User: A tyrosine, with a histidine beside it, sits on a helix amid the site on this target, the N-terminal domain of a BRO family protein. I have the target and a 92-residue minibinder.

Target: MTTVEFICTASSRTIRGRLEGNAAWFEFHQVAHLYGVKREQAAKLLRQVGATGEIDLATDVRQADHRGHLLSHRAVVAVGYHMNYGRATAFRRWCAEFAALLHKNAS

Starting binder: MSKLIREFFEKPFTKEERKIYINAFEVKQNPELKEKLIKLFKKDYGKLKELKKEAKGDPSDEKIVNLYLENLKEDMRLYLSPEEVEEVLKSN

Computed backbone of the complex, before any changes:
Amino acid sequence: MTTVEFICTASSRTIRGRLEGNAAWFEFHQVAHLYGVKREQAAKLLRQVGATGEIDLATDVRQADHRGHLLSHRAVVAVGYHMNYGRATAFRRWCAEFAALLHKNAS
Amino acid sequence: MSKLIREFFEKPFTKEERKIYINAFEVKQNPELKEKLIKLFKKDYGKLKELKKEAKGDPSDEKIVNLYLENLKEDMRLYLSPEEVEEVLKSN
Repeated sequence: MTTVEFICTASSRTIRGRLEGNAAWFEFHQVAHLYGVKREQAAKLLRQVGATGEIDLATDVRQADHRGHLLSHRAVVAVGYHMNYGRATAFRRWCAEFAALLHKNAS
Repeated sequence: MSKLIREFFEKPFTKEERKIYINAFEVKQNPELKEKLIKLFKKDYGKLKELKKEAKGDPSDEKIVNLYLENLKEDMRLYLSPEEVEEVLKSN
């Protein structure tokens, strides 16, 4: 099982993902930690991005057997964009760097 | 900081913008997505150029706007070829 670490330059926090082919999966509690929000708020944001159709909860969220849900890298990014980050923050740049690292690891 | 500059920096992304940025990691495999991303970069670049004029004469505002112009260029280079980046920079 291959893991990767990403540093969010907007928050200076890290998230660890599991690589599966050309995709990465992240534990839900790490996503809440990454964005500095409580699990309840992260769950609300996740439901909101699902309701808008920006992600598909059936394909972007999956049940891990032991320790809760896994989010796709798309779901992680979508939750972040639904938080009240302005367009001039470091968040957009972090998302671009995140995407570049995923492409590098998938190649 | 000018009110216009602050409003640009703090404005949340629209649903349309979010759909593009959320999927931007697929841009090399999806020409339609790339076209949308280029259009969005052109829009943001144009707005930052307007803000650069607004910041003129205020060193603090000039520094901030120039920083975000540079950040946008760096972002473009992660997704786009040098030719495509130049196309955006020549727009407006």

How does the binder sit?

Expert: Its second helix lies against that tyrosine, the target's Y81, and nearby E54 and R74, while its fourth helix meets the target's R92, R93 and A96. Every structure and outcome here is a computed prediction, with nothing measured in an assay. Each variant is compared with the template, the best design so far.

User: Would I to F at binder position 22 hurt how it sticks?

Expert: Yes, it's predicted to hurt badly. I22, on the second helix, nestles against the target's E54, R74 and A78. With phenylalanine the model finds no reliable pose, suggesting the ring is too bulky there.

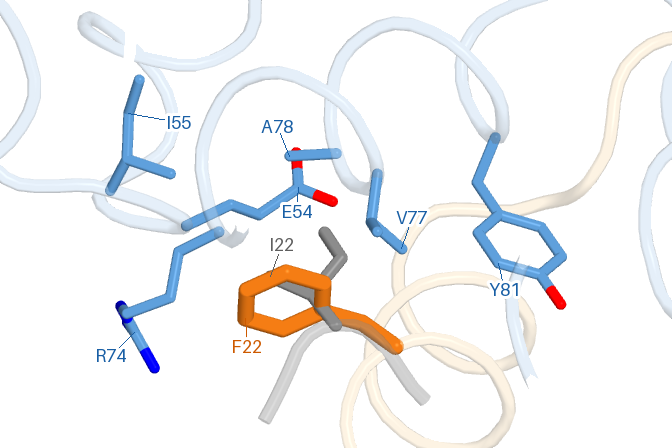
I to F at position 22 near the target's E54, R74 and A78, with the old side chain gray, the new one orange and target residues blue. Throughout, dashed lines are the polar contacts of just the one model drawn; the text follows the consensus of the predictions, so the two can differ.

User: Would it bind better or worse after L to F at position 78?

Expert: Neither, it's predicted to be similar. On the fourth helix, L78 touches the target's A96 and E97, and phenylalanine also reaches A100. The binder's F13 and F25 lose contacts, perhaps offsetting that gain.

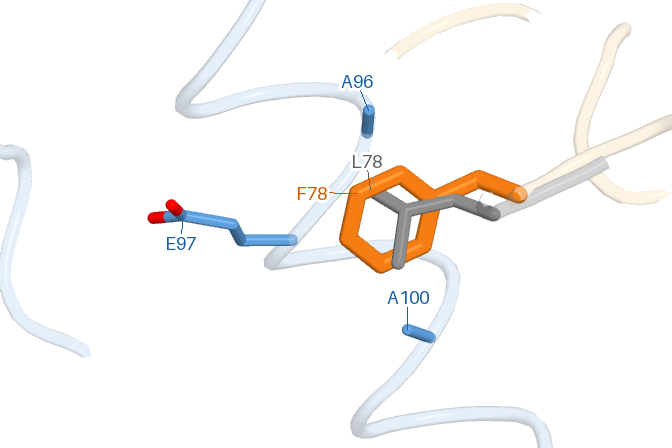
L to F at position 78, with the target's A96, E97 and A100.

User: Is E to D at position 10 likely to make it stickier?

Expert: No, binding is predicted to be unchanged. This loop glutamate only grazes the target's G86, so the shorter aspartate, which makes no lasting contact, has little to lose.

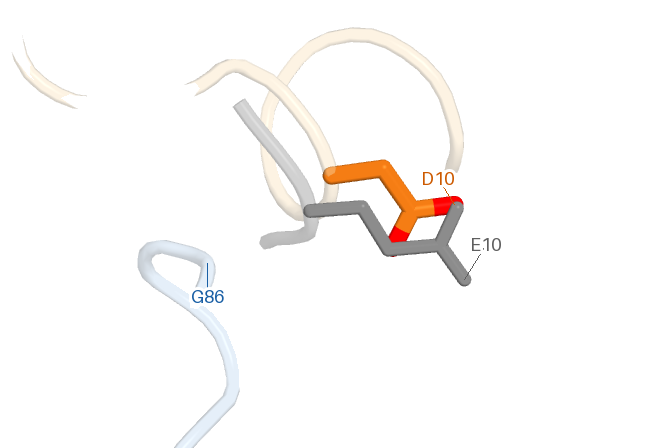
E to D at position 10, with the target's G86.

User: Is I to T at position 22 an upgrade or a downgrade?

Expert: A large predicted downgrade. The isoleucine's fit against the target's E54, R74 and A78 gives way to an uncertain pose. Threonine is also branched, but smaller and polar, so this spot seems to need both the right size and a nonpolar surface.

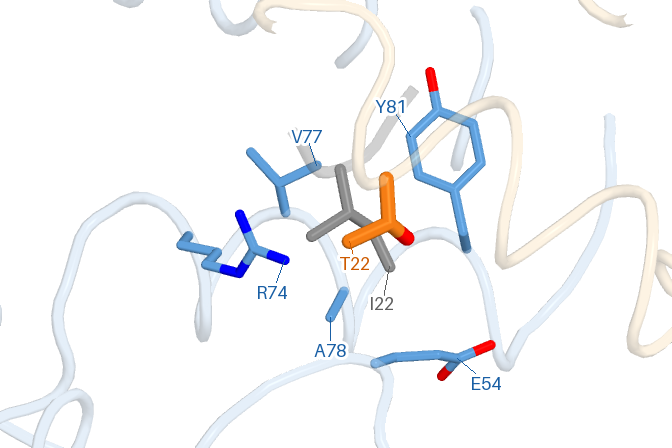
I to T at position 22, with the target's E54, R74 and A78.

User: Would R to M at position 18 hurt?

Expert: Yes, severely, the model predicts. From the second helix, R18 forms a salt bridge with the target's E54, hydrogen bonds to H82 and lies against Y81. Methionine is long but uncharged, which may be why no convincing complex emerges.

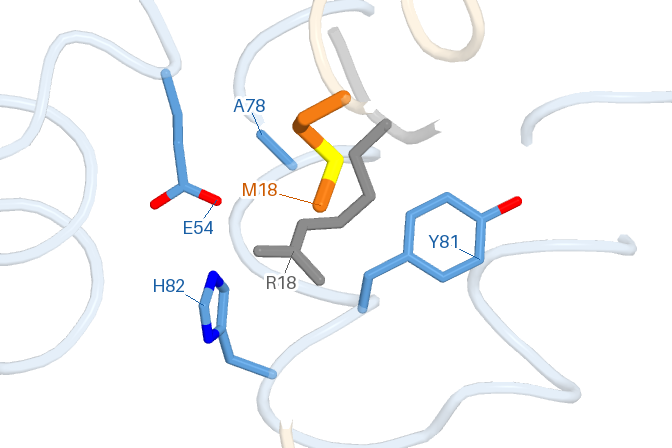
R to M at position 18, with the target's E54, Y81 and H82.

User: Better or worse after R to Y at position 18?

Expert: Much worse, by prediction, and the binder can't be placed reliably. Tyrosine offers a ring and a hydroxyl, but these apparently can't replace arginine's charge pairing with the target's E54.

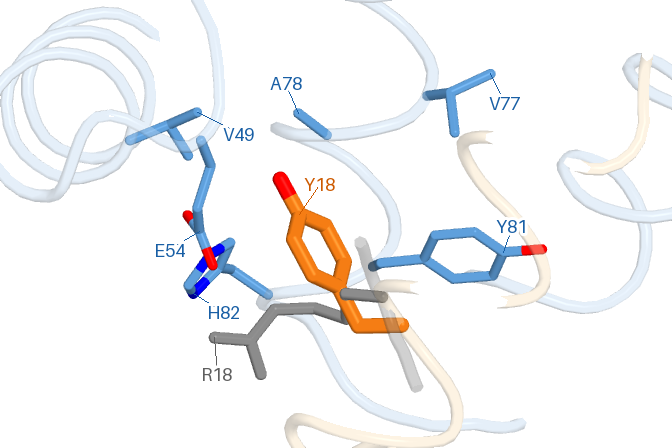
R to Y at position 18, with the target's E54, Y81 and H82.

User: Is N to Q at position 71 likely to make it stickier?

Expert: No, predicted binding stays about level. N71, on the fourth helix, hydrogen bonds to the target's R93, and the longer glutamine doesn't. The binder's F8 and F9 also lose contacts with the target's R87 and A88, so these all look dispensable.

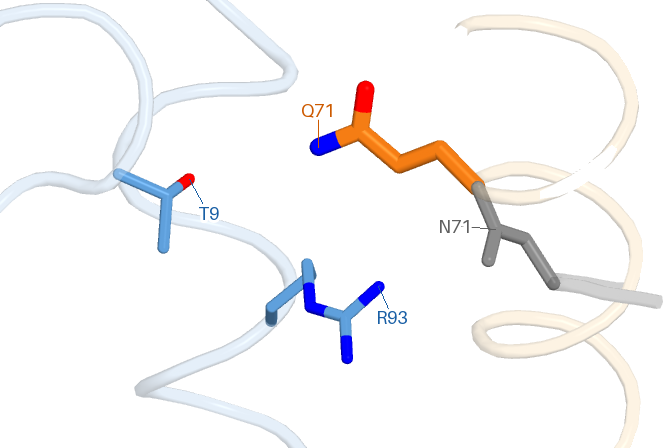
N to Q at position 71, with the target's T9 and R93.

User: Is Y to F at position 21 an upgrade or a downgrade?

Expert: Neither; a sideways move in the predictions. Y21, on the second helix, rests against the target's Y81 and R92 and hydrogen bonds to the latter. Phenylalanine keeps only the Y81 contact, suggesting the hydroxyl adds little.

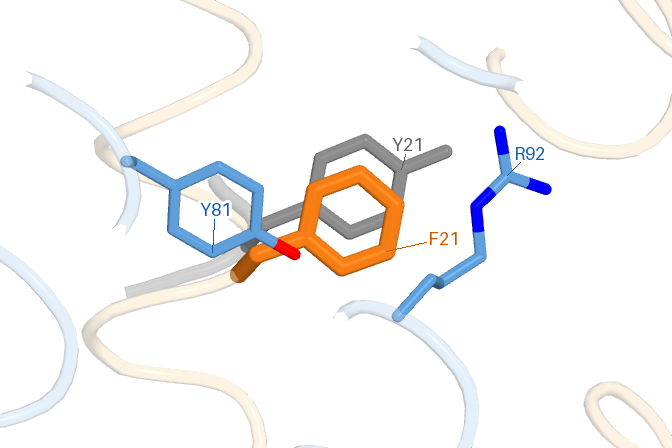
Y to F at position 21, with the target's Y81 and R92.

User: Would K to H at position 28, with L to F at position 69, hurt?

Expert: No, the pair is predicted to help, and this variant becomes the template. In a loop, H28 meets the target's H103, where lysine had no lasting contact. Position 69, on the fourth helix, stays off the target either way. The binder's D75 also gains contact with the target's R93, but neither edit can be credited alone.

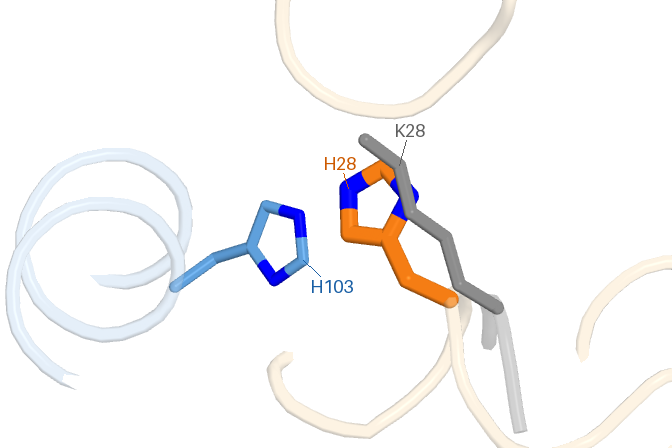
K to H at position 28, with the target's H103.

User: Better or worse after F to L at position 13 and E to Y at position 26?

Expert: Worse, the model suggests. Both sit in loops. F13 touches the target's Y81, R87 and R92, and leucine loses R92. E26 has a salt bridge with the target's R74, whereas tyrosine merely brushes H73. The lost charge pair is a plausible cause, though the edits aren't separated.

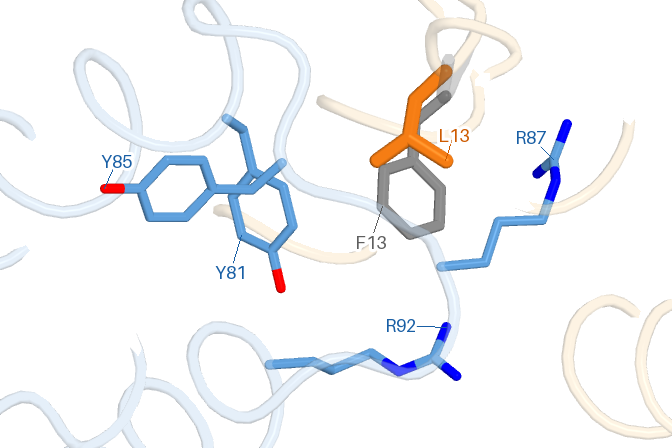
F to L at position 13, with the target's Y81, R87 and R92.

User: Is F to S at position 13 likely to make it stickier?

Expert: Yes, it's predicted to be stickier, and it becomes the template. Serine gives up the ring's contacts with the target's Y81, R87 and R92, and the pose shifts. The binder's F8 and E17 leave R87, while its I22 gains Y81, L78 gains R93 and Y79 hydrogen bonds to R92. Removing the bulky ring may let the helices seat better.

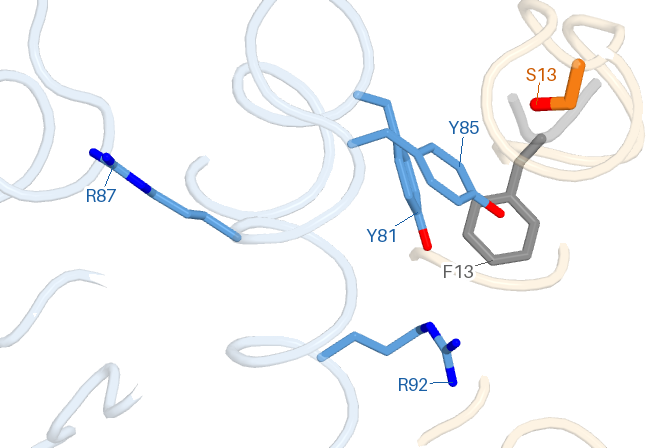
F to S at position 13, with the target's Y81, R87 and R92.

User: Is K to P at position 11 an upgrade or a downgrade?

Expert: A predicted downgrade. The loop lysine has no lasting contact, while proline touches the target's Y81 and Y85, so the contacts don't explain the result. Proline might restrict the loop unfavorably.

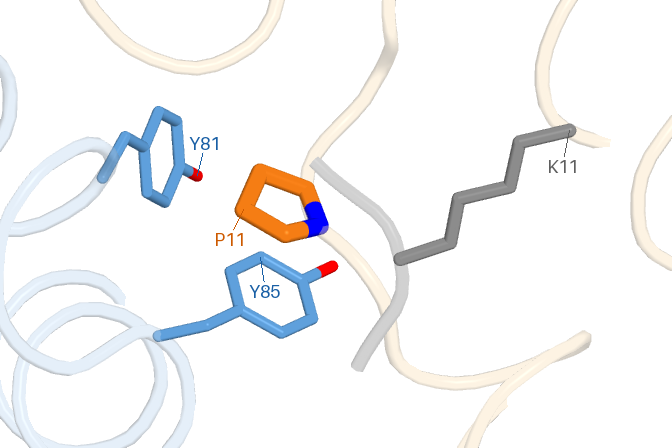
K to P at position 11, with the target's Y81 and Y85 and the old binder laid onto the new pose.

User: Would R to N at position 18 hurt?

Expert: Yes, it's expected to hurt greatly. In this template R18 still pairs with the target's E54 and leans on Y81. Short, neutral asparagine yields no dependable pose, probably lacking both the reach and the charge.

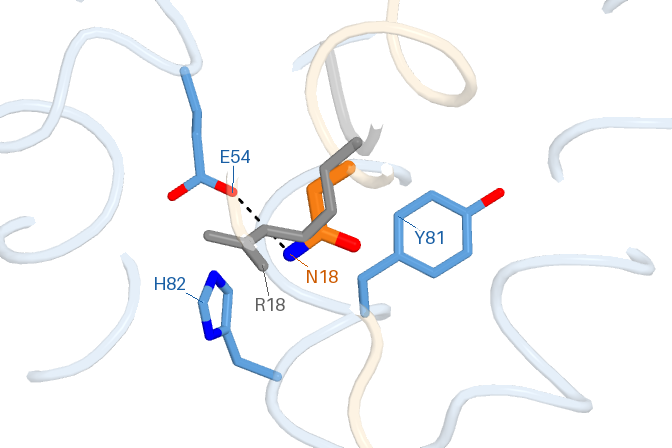
R to N at position 18, with the target's E54, Y81 and H82.

User: Better or worse after F to K at position 25?

Expert: Far worse, as modelled. F25 reaches from a loop to the target's H73, R74 and A99, and with lysine the placement becomes uncertain. A positive charge probably suits neither the nonpolar contact nor the neighboring arginine.

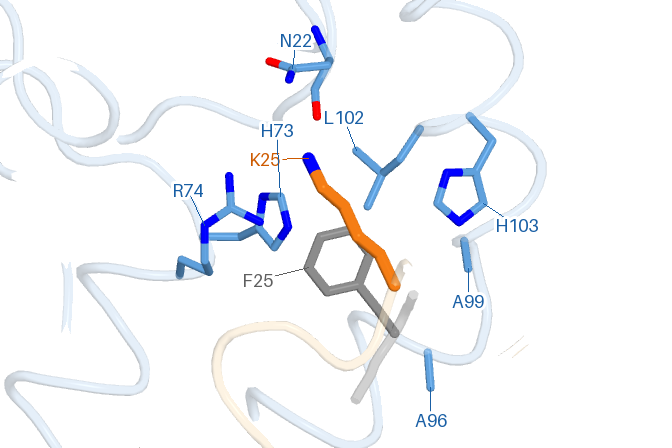
F to K at position 25, laid onto the earlier design's pose, with the target's H73, R74 and A99.

User: Is R to E at position 18, with K to E at position 19, likely to make it stickier?

Expert: No, it's predicted to be far less sticky, with no trustworthy pose. Both positive side chains meet the target's E54, and glutamates would presumably repel it. Since other replacements of R18 fare as poorly alone, this says little about K19.

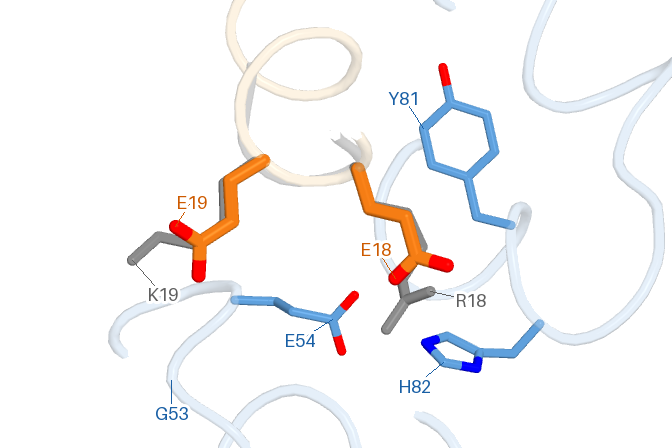
R to E at position 18 and K to E at position 19, laid onto the earlier design's pose, with the target's E54, Y81 and H82.

User: Is F to L at position 25 an upgrade or a downgrade?

Expert: A predicted upgrade, and the new template. Leucine trades the ring's contacts with the target's H73, R74 and A99 for C95 and A96, while the binder's L78 and Y79 let go of A96. A smaller side chain that is still hydrophobic seems to suit those small, nonpolar residues.

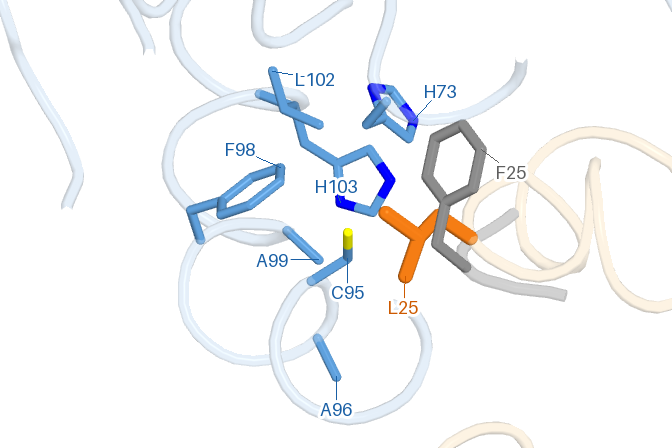
F to L at position 25, with the target's H73, C95, A96 and A99.

User: Would Y to W at position 79 hurt?

Expert: Yes, it's predicted to hurt a lot. Y79, on the fourth helix, hydrogen bonds to the target's R92. Tryptophan loses that bond and lies against A96, which the binder's L25 no longer touches, and the binder's Q29 loses its hydrogen bond to the target's H103. The larger ring may crowd this patch.

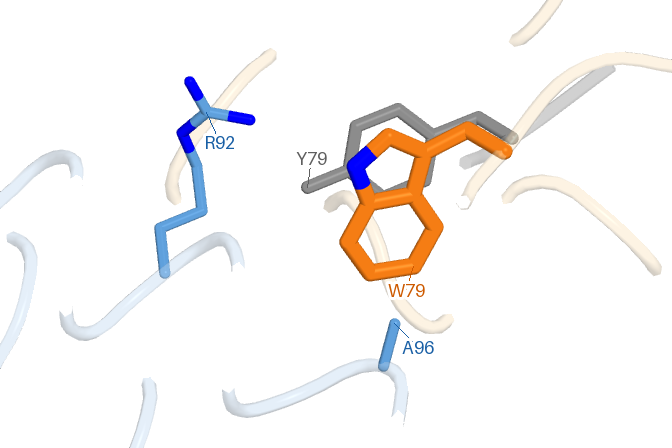
Y to W at position 79, with the target's R92 and A96.

User: Better or worse after Y to G at position 21 and E to K at position 26?

Expert: Much worse in the prediction, which settles on no clear pose. Glycine removes the ring lying against the target's Y81 and R92 and may loosen the helix. Lysine puts a like charge where E26 paired with the target's R74. Either edit could be responsible.

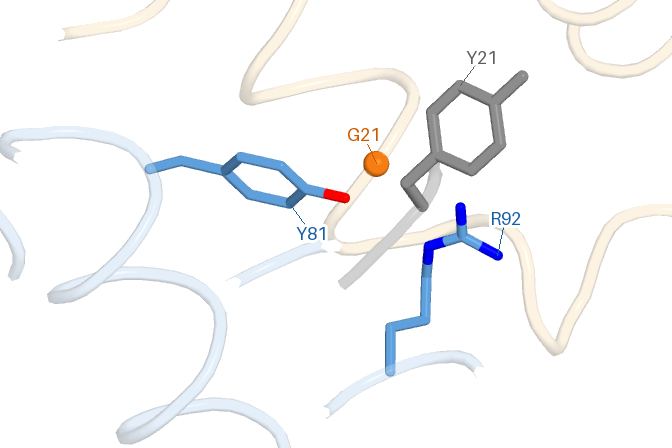
Y to G at position 21, with the target's Y81 and R92.

User: Is L to F at position 25, with N to D at position 71, likely to make it stickier?

Expert: No, predicted binding is about the same, so the template stays. Phenylalanine leaves the target's C95 and A96 and returns to H73, R74 and A99. Aspartate only skims the target's R93, where N71 made a backbone hydrogen bond. The binder's R18, N23 and L78 gain contacts, so the pair may hide offsetting effects.

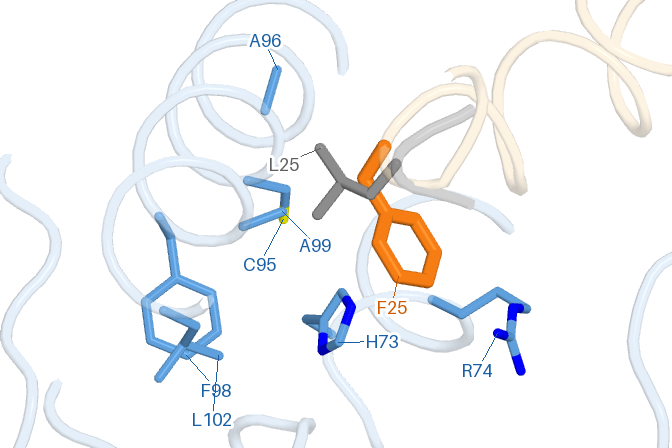
L to F at position 25, with the target's H73, R74, C95, A96 and A99.

User: Which design is best overall?

Expert: The one carrying F to S at position 13, F to L at position 25, K to H at position 28 and L to F at position 69. It is predicted to bind far better than the start, with a confidently modelled interface.

Final binder: MSKLIREFFEKPSTKEERKIYINALEVHQNPELKEKLIKLFKKDYGKLKELKKEAKGDPSDEKIVNLYFENLKEDMRLYLSPEEVEEVLKSN

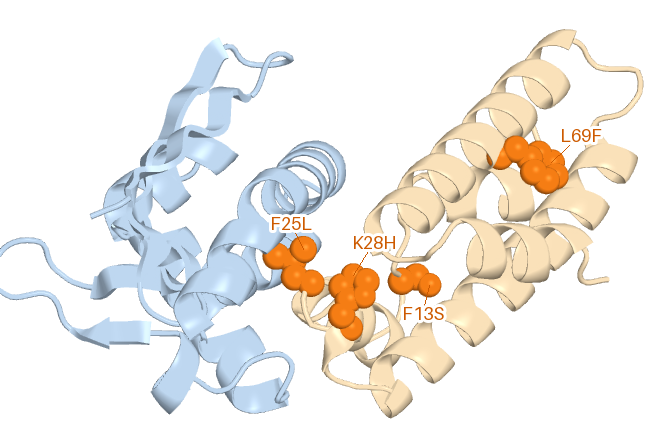
The whole final complex, with the target pale blue, the binder pale orange and the side chains that differ from the start as orange spheres.

User: So what does this target want from a binder?

Expert: The predictions favor arginine at binder position 18, pairing with the target's E54, and isoleucine at 22, fitted against R74, A78 and Y81. They favor a hydrophobic side chain at 25, with leucine near the target's C95 and A96, and tyrosine at 79, bonding to R92. Small serine does better than phenylalanine at 13.

An aromatic ring at 21 and glutamate at 26 look worth keeping, though they were removed only in paired edits. The binder's E74 and D75 complement the target's R92 and R93, but were never varied. Positions 10, 71 and 78 tolerate conservative edits.

The predictions argue against replacing R18, and against a bulkier or polar residue at 22, lysine at 25, tryptophan at 79 and proline at 11.